# Fitting a helical minibinder to an aminoglycoside phosphotransferase domain

How can a small helical protein cover greasy side chains while accommodating the charged groups among them? That is the problem on this largely helical surface of an aminoglycoside phosphotransferase domain-containing protein from Sordariomycetes. Every structure and binding effect described here comes from computational prediction, not laboratory measurement.

Target sequence: MDRIISKEELAQATRLAPPFSSPCLLADGKTVVKDGEGVREAEANAMKLVRQHTSIPVPEVYNVYRDADSGHMCIVMEYIDGEQLDKAWPRLSEEQKDKIVQQLRGYFVELRQIKGSFIGGDEAEFNKALVKAWSTNRENDPFTRLLCKIQVEVMSGHEIVMTHNDFDPRNILVRGSDVVAVLDWEFSGFFPEYWEYCKSHWRPAWDSSWMQEDLVGRVLDPYLKEVAVILNTSYTMW

Starting binder: MRRLRRLIEENKKKAEPYLGTLELFIEALKQVIAELEEKVKENPDDEDLKEALKYFEEDLEEIIEIYIEAEERVRRRRRRR

Predicted starting complex, target first:
């Protein structure tokens, strides 16, 4: 029977730190609730899909429902205790870092095995959607026309795969050298295979020790020409 | 590249953390330039491809300048030790 969280339970819950918009830990110390205006059922569906098809340690989703009073989505899920990898990383030995990297590398290989379609389409449809978004309100801008041309001409030959879309050590929980959770699937979905690598370079903490040690490149297969295109192509996206 | 350049400029004390990232982006730019060079050869009348190639070539020149400055800053700090 699926649990509905009462107003009294929410009132006794603890907001998780750092303050993200919605997740809180219930008084039982075992249940996380993510509720509010921005919460989407698609996040829960992605978590279930990934947990079902991979060995990635995704928190178990216990229930998903629409709150009768607010009309907002509520996701009830497993609490997993661990340390954020961005905080742990500077203190880890090279051996511990290698073990974590190998686990994450394997997890992202598994994730990319889940094939799908971008909003019902392939890479050509993905490119068309980006070009349309970039061109909106900029129909005659020569620079926008250039960016659209580059996207179409360079970005081809990729499969559409399940993508976390927010790979960052803050979303990884560890205990010692063991990866115990991969969190925050709210932006996940089906994207061209280069998207995970490129998006991880979008706005990272460039001066962090994990960026300096190329955590992204150690975990994900590189898409170098694609990252050059993505990082330089859209004024409207950056 | 604008963001990385700005970040390095704002953090005048530390150039060494960005050297690896700059090297990565230099290699990335070389790869897209090589592909665009081939596309220009195949489509010599396509002015948009030529403009795209020029755009990335200029970007590569800029990132190399940033890299050289960052490397010199690191060298100066090492000599002071």
């Amino acid at each position: 029977m699926d649990r509905i969280i009462s107003k009294e339970e929410l009132a006794q819950a603890t907001r998780l730190a750092p303050p993200f918009s919605s997740p809180c830990l219930l008084a039982d110390g075992k249940t996380v609730v993510k509720d509010g205006e921005g919460v989407r059922e698609a996040e829960a569906n992605a978590m279930k899909l990934v947990r079902q098809h991979t060995s990635i340690p995704v928190p178990e989703v216990y229930n998903v429902y629409r709150d009768a009073d607010s009309g907002h989505m509520c996701i009830v899920m497993e609490y997993i205790d661990g340390e954020q990898l961005d905080k742990a990383w500077p203190r880890l030995s090279e051996e511990q870092k290698d073990k974590i990297v190998q686990q994450l590398r394997g997890y992202f290989v598994e994730l990319r095995q889940i094939k799908g379609s971008f909003i019902g389409g392939d890479e050509a449809e993905f490119n068309k959607a980006l070009v349309k978004a970039w061109s909106t309100n900029r129909e005659n801008d020569p620079f926008t026309r250039l960016l659209c041309k580059i996207q179409v001409e360079v970005m081809s030959g990729h499969e559409i795969v399940m993508t976390h879309n927010d790979f960052d050590p803050r979303n990884i929980l560890v205990r010692g050298s063991d990866v115990v959770a991969v969190l925050d699937w709210e932006f996940s979905g089906f994207f061209p295979e280069y998207w995970e690598y490129c998006k991880s370079h979008w706005r990272p903490a460039w001066d962090s020790s994990w960026m300096q040690e190329d955590l992204v490149g150690r975990v994900l297969d590189p898409y170098l020409k694609e990252v050059a295109v993505i990082l330089n192509t859209s004024y409207t996206m950056w | 590249m604008r963001r990385l350049r700005r970040l390095i400029e704002e953090n005048k004390k530390k150039a060494e953390p960005y050297l690896g990232t700059l090297e990565l982006f230099i290699e990335a730019l070389k790869q897209v330039i090589a592909e665009l060079e081939e596309k220009v050869k195949e489509n010599p009348d396509d002015e948009d491809l030529k403009e795209a190639l020029k755009y990335f070539e200029e970007d590569l020149e800029e990132i190399i300048e940033i890299y050289i400055e960052a490397e010199e800053r690191v060298r100066r700090r090492r000599r002071r030790r």

The binder has 81 residues, and every residue below numbered above 100 belongs to the target. Each variant modifies the current lead, initially the starting binder, and is compared with it.

## 1. L7A and E51I

The bottom line on L7A with E51I is poorer predicted binding. In helix 1, L7 rests against target W206, which the shorter alanine hardly reaches. In helix 3, isoleucine keeps the contact E51 makes with L146 but removes a charge. Either change could be responsible, and neither is kept.

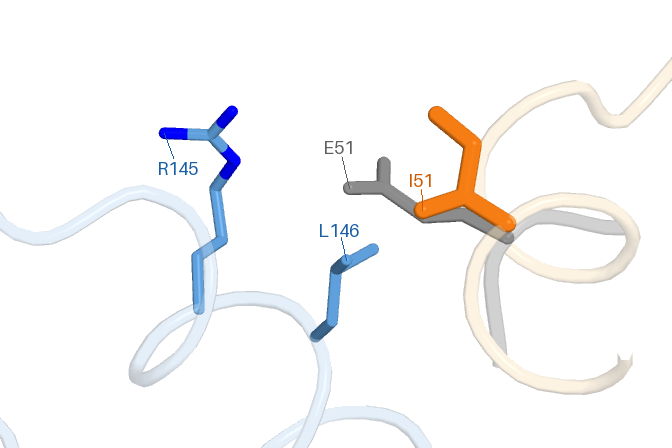
E51I beside target R145 and L146, with the old side chain gray, the new one orange and target residues blue. Here and below, any dashes link polar atoms that lie close in one sampled model; only those that persist from model to model count as bonds in the text.

## 2. L36H, E51Y and F56Q

Here L36H, E51Y and F56Q are examined, and predicted binding is greatly diminished, with no reliable placement of the binder. In the lead, L36 grazes V154, E51 meets L146, and F56 lies against I150 and V229. Putting polar glutamine on that hydrophobic patch is one plausible cost.

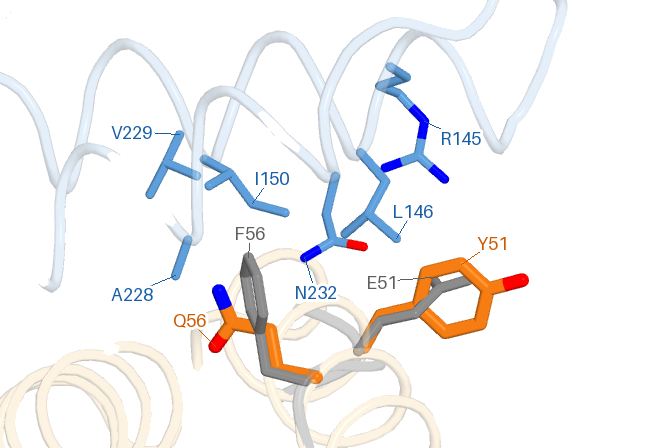
F56Q and E51Y overlaid on the earlier pose, near target L146, I150 and V229.

## 3. R2Q, L24F and K39E

Per the model, R2Q, L24F and K39E probably impair recognition severely, leaving the pose uncertain. R2 only skims Y235, but L24 in helix 2 sits against H201 and L224, where a ring may crowd. K39 forms a salt bridge with E153, so glutamate would replace attraction with repulsion.

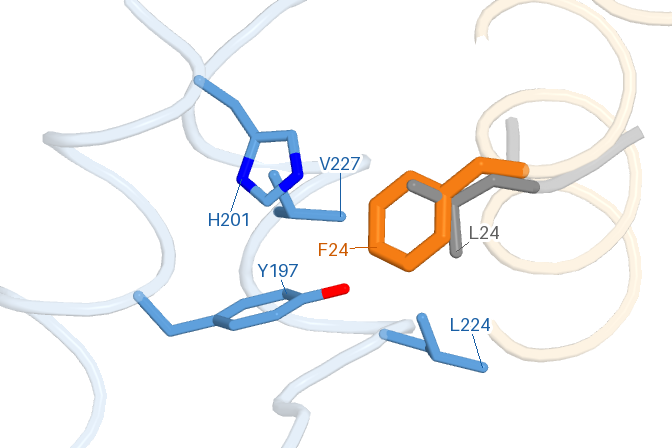
L24F overlaid on the earlier pose, near target H201 and L224.

## 4. K39R and D59V

K39R with D59V seems to hurt predicted binding, and no dependable pose emerges. Arginine preserves the positive charge facing E153, whereas valine cannot make the hydrogen bond from D59 to N232. Chemistry points toward D59V, though the pairing cannot establish that.

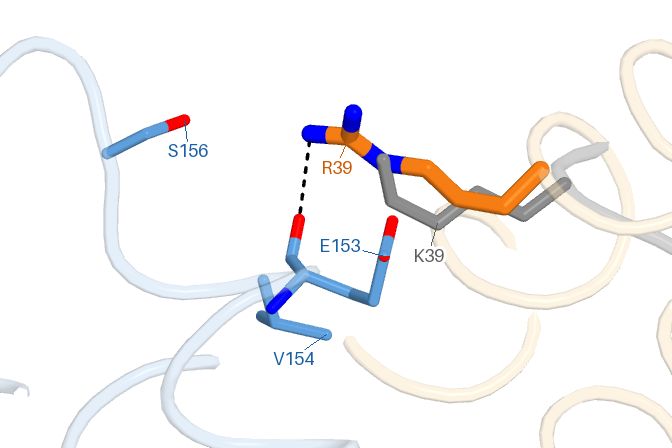
K39R with target E153, V154 and S156.

## 5. Y18F, E27L and E51K

With Y18F, E27L and E51K, the modelled interaction loses much of its strength and has no trustworthy geometry. Y18, against W206 and D207, loses its hydroxyl, while E27, at the fringe of L224, loses its charge. Lysine at 51, beside L146, might be repelled by nearby R145. The starting binder remains the lead.

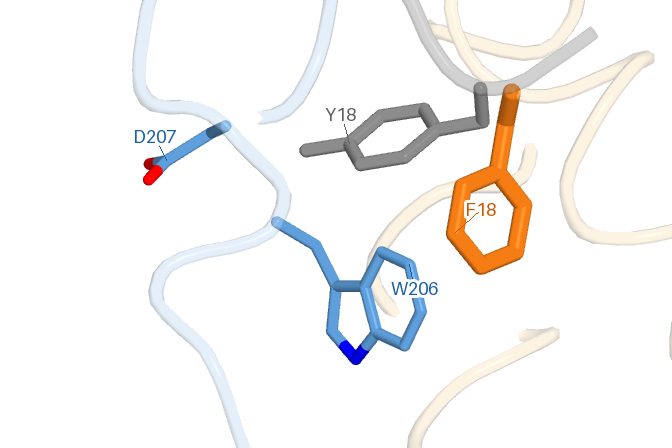
Y18F with target W206 and D207.

## 6. A28S and K39R

The A28S and K39R variant is expected to gain considerable affinity, and it becomes the current lead. Serine keeps alanine's packing against L224 and A228 and adds a hydrogen bond to the L224 backbone. Arginine retains lysine's hydrogen bond to the E153 backbone, gives up the salt bridge, and lies against V154. Both may improve the fit of helix 2. Since K39R also appears in variant 4, its companions evidently matter.

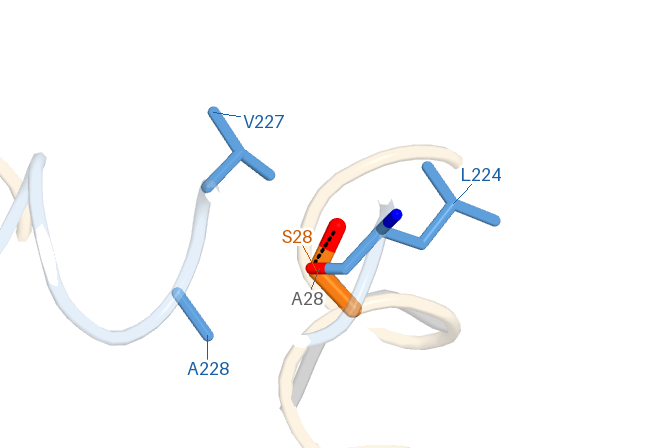
A28S with target L224, V227 and A228.

## 7. R2K and R76E

For R2K with R76E, the verdict is poorer predicted binding. In the current lead, R2 packs against F143 and N232 and hydrogen-bonds to the latter, while lysine only brushes the stretch from L231 to S234. Position 76 has no lasting target contact either way, although reversing its charge could act indirectly.

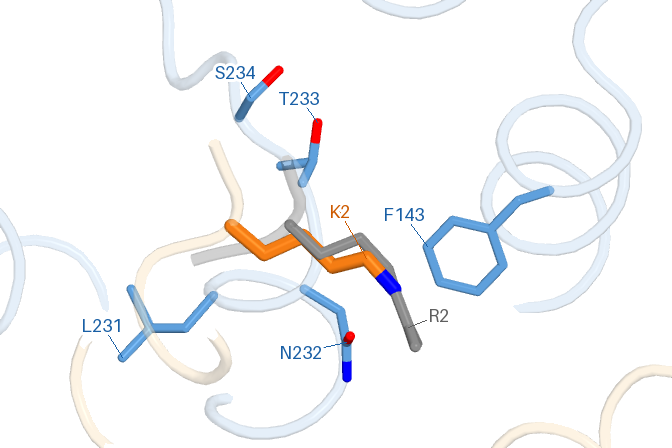
R2K with target F143 and L231 through S234.

## 8. L24I, Q31D and L49W

Taken together, L24I, Q31D and L49W enhance computed binding, and all enter the lead. Position 24 shifts from L224 to D214. Aspartate at 31 stays against L224 and K225, adding a hydrogen bond to the K225 backbone. In helix 3, L49 contacts K149, whereas tryptophan spans K149, I150, E153 and V154. Its broad ring plausibly suits both hydrophobic residues and the carbon stems of charged ones, though its contribution is not isolated.

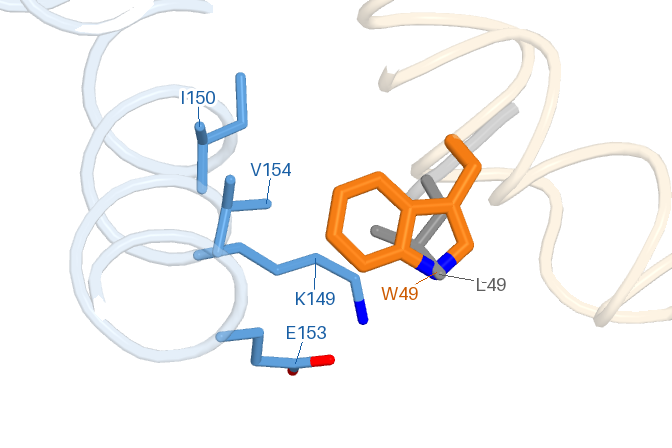
L49W with target K149, I150, E153 and V154.

## 9. R2N, R6E and D48Y

The model suggests that R2N, R6E and D48Y badly impair recognition, with no convincing pose. Asparagine shortens the side chain that reaches F143 and N232, and R6 is only marginally near W206. D48 forms salt bridges with R145 and K149, which neutral tyrosine cannot replace, making it a likely contributor.

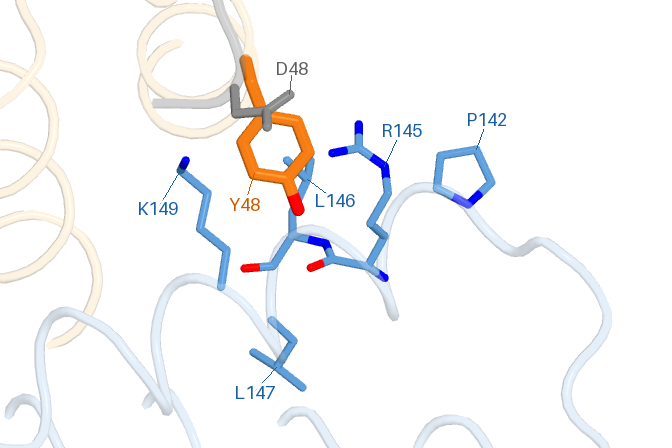
D48Y overlaid on the earlier pose, near target R145, L146 and K149.

## 10. M1I, R2Q and A52R

M1I, R2Q and A52R appear to hurt modelled binding greatly, and the binder's position becomes uncertain. M1 scarcely meets S234, while glutamine may disturb the contacts of R2 with F143 and N232. A52 lies just within reach of L146 and I150, where a long, charged arginine may fit poorly.

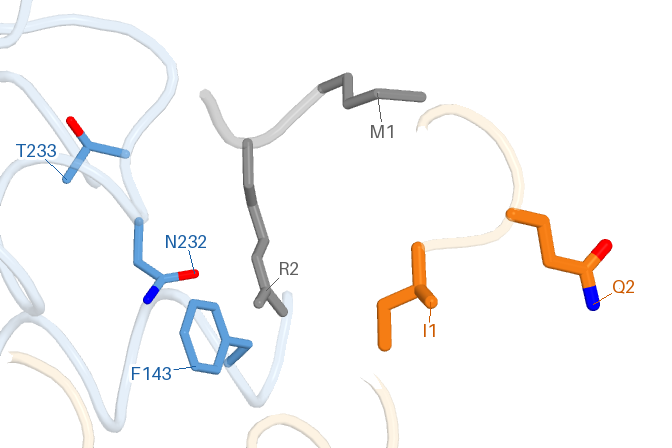
R2Q and M1I overlaid on the earlier pose, near target F143, N232 and T233.

## 11. R2K and I24L

The predicted interaction of the R2K and I24L variant loses strength against the current lead. Lysine still packs against F143 and N232 but lacks arginine's hydrogen bond. Leucine contacts H201 instead of D214, and the bond from the L19 backbone to Q212 disappears. A small shift of helix 2 may contribute.

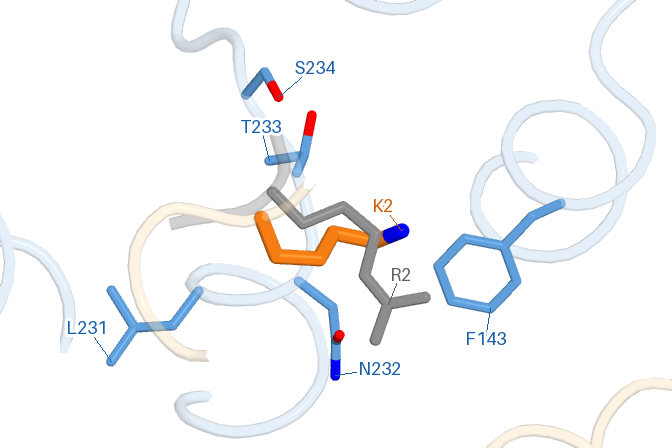
R2K with target F143, N232 and neighboring residues.

## 12. L7M, F56I and D59A

The L7M, F56I and D59A variant is expected to lose much of its affinity, and no pose is credible. Methionine replaces the leucine on W206, and D59 now only grazes N232. F56 reaches F143, I150 and A228, a spread that the smaller, branched isoleucine may fail to cover.

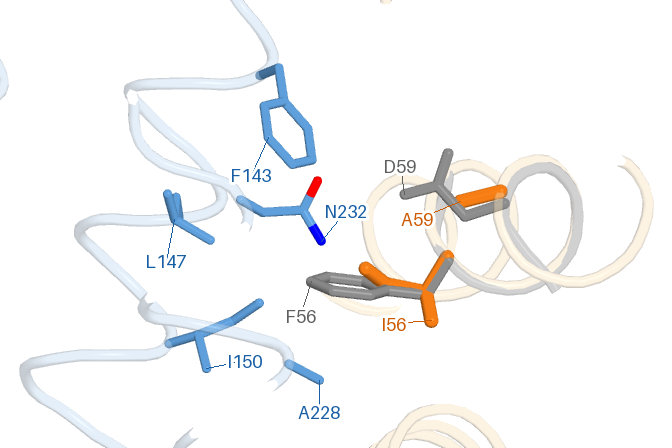
F56I and D59A overlaid on the earlier pose, near target F143, I150, A228 and N232.

## 13. L4H and L29Q

The upshot of L4H with L29Q is far poorer predicted binding, without a reliable pose. L4 packs against L231 and shares a backbone hydrogen bond with it, while L29 skims A228. Both replacements are more polar, which could weaken hydrophobic packing at the interface or within the binder.

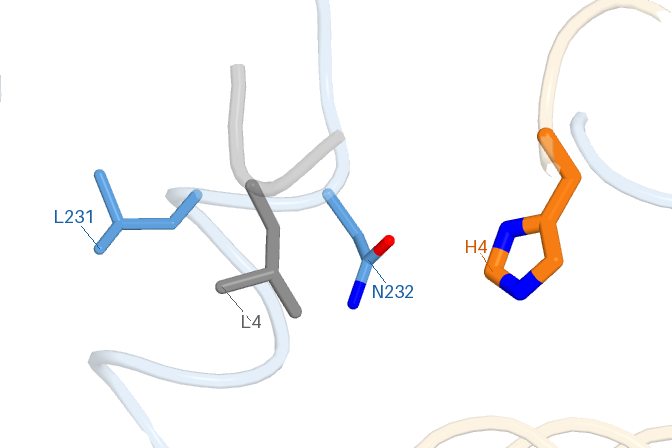
L4H overlaid on the earlier pose, near target L231 and N232.

## 14. L7M, T21V and L36R

When L7M, T21V and L36R are combined, computed binding falls sharply and the placement is unresolved. L7 and T21 both rest on W206, and T21 also hydrogen-bonds to Q212 and the W206 backbone. Valine mimics threonine's shape but lacks its hydroxyl, while arginine puts charge where L36 meets I150. Either could be costly.

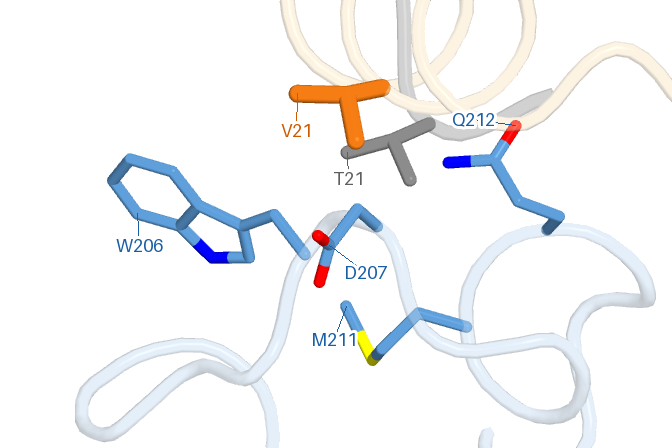
T21V overlaid on the earlier pose, near target W206 and Q212.

## 15. E27D and F56L

According to the model, E27D with F56L probably damages recognition severely, leaving no assured pose. E27 is peripheral to L224, so losing the F56 ring against F143, I150 and A228 looks more important. Every variant replacing F56 so far fares badly, although each carries other changes.

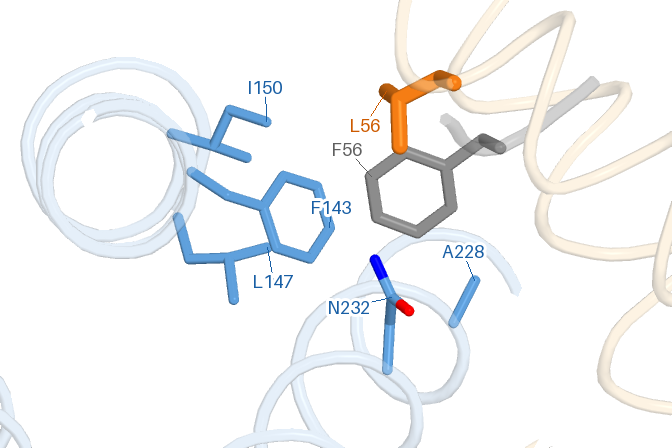
F56L with target F143, I150 and A228.

## 16. R2K, R6E and S28A

R2K, R6E and S28A together seem to do almost nothing to predicted binding, and the lead stands. Lysine exchanges arginine's contacts for a backbone bond to N232, and position 6 loses its faint touch on W206. Alanine stays against L224 and A228 but gives up the hydrogen bond and the V227 contact. Neither R2 nor the serine hydroxyl appears indispensable, which cautions against crediting A28S alone for variant 6.

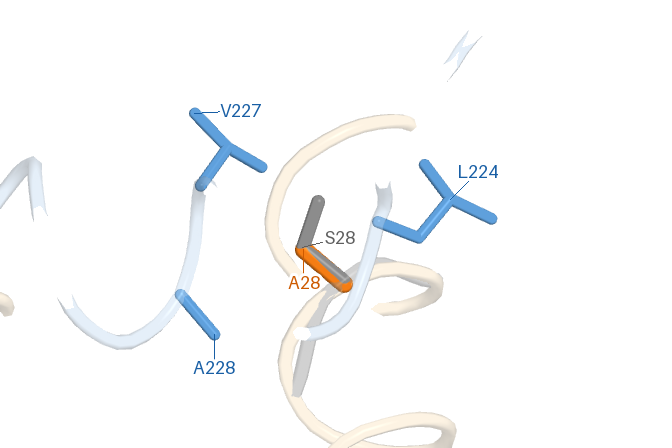
S28A with target L224, V227 and A228.

## 17. R3A, L7R and L19F

With R3A, L7R and L19F, the modelled interaction is weaker than the lead's. Alanine retains contact with W202 but loses the packing of R3 against W206 and L231 and its hydrogen bonds. R7 stays on W206 and bonds to the W202 backbone, as R3 does in the lead. F19 loses the backbone bond to Q212. The new bond apparently cannot offset these losses.

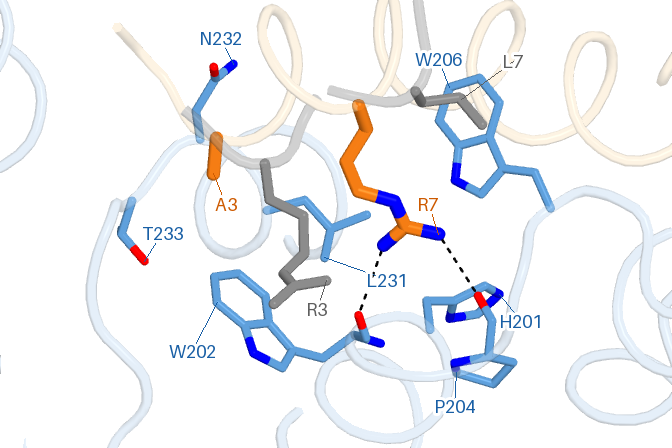
R3A and L7R with target W202, W206, L231 and N232.

## 18. L7E, L29Y and V32I

The L7E, L29Y and V32I variant is predicted to gain affinity and becomes the lead. Where L29 only skims A228, tyrosine packs against it and hydrogen-bonds to N232. Isoleucine keeps valine's contacts with K225 and A228 and extends to V229. Glutamate at 7 largely leaves W206, and R2 releases F143 and N232. Fuller packing along helix 2 may outweigh those losses.

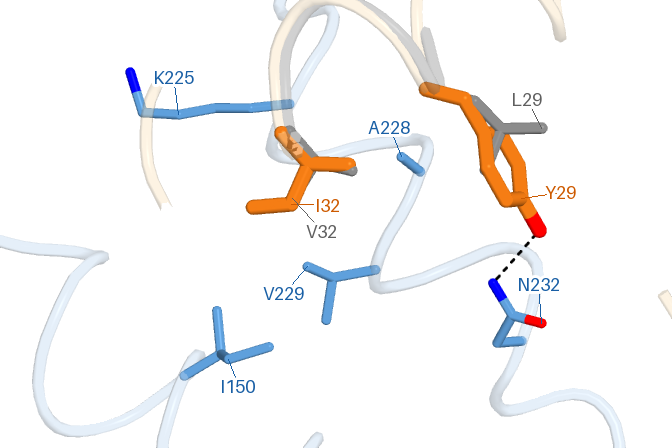
V32I and L29Y with target K225, A228, V229 and N232.

## What this target wants

The best design carries L7E, L24I, A28S, L29Y, Q31D, V32I, K39R and L49W. Its modelled interface is confident, and its predicted binding is far better than the starting binder's.

Final sequence: MRRLRREIEENKKKAEPYLGTLEIFIESYKDIIAELEERVKENPDDEDWKEALKYFEEDLEEIIEIYIEAEERVRRRRRRR

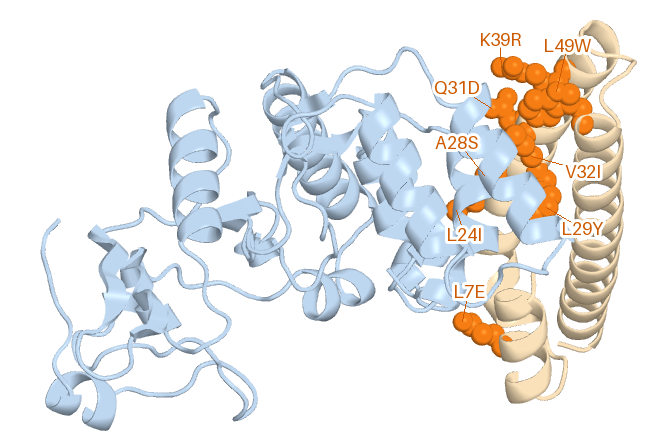
The final complex, with the target pale blue, the binder pale orange and side chains differing from the start as orange spheres.

The predictions favor an aromatic and hydrophobic center: binder F25 against W206 and L231, Y29 and I32 around A228, L36 and W49 on I150, and Y55 and F56 against F143. They favor a small residue at 28, with serine or alanine both plausible. Target W206 is also covered by R3, L4, Y18 and T21, while leucine at 7 appears dispensable.

Around this center, the predictions favor matched polar groups: threonine at 21 for Q212 and the W206 backbone, the Y29 hydroxyl for N232, aspartate at 31 and arginine at 39 for the K225 and E153 backbones, and acidic D46 and D48 facing the basic patch of R145 and K149.

They argue against replacing the F56 ring, removing the T21 hydroxyl or D48 charge, placing an acid at 39, or putting polar or charged side chains at 4, 36 and 52. Because every variant combines changes, these preferences remain inferences about individual positions.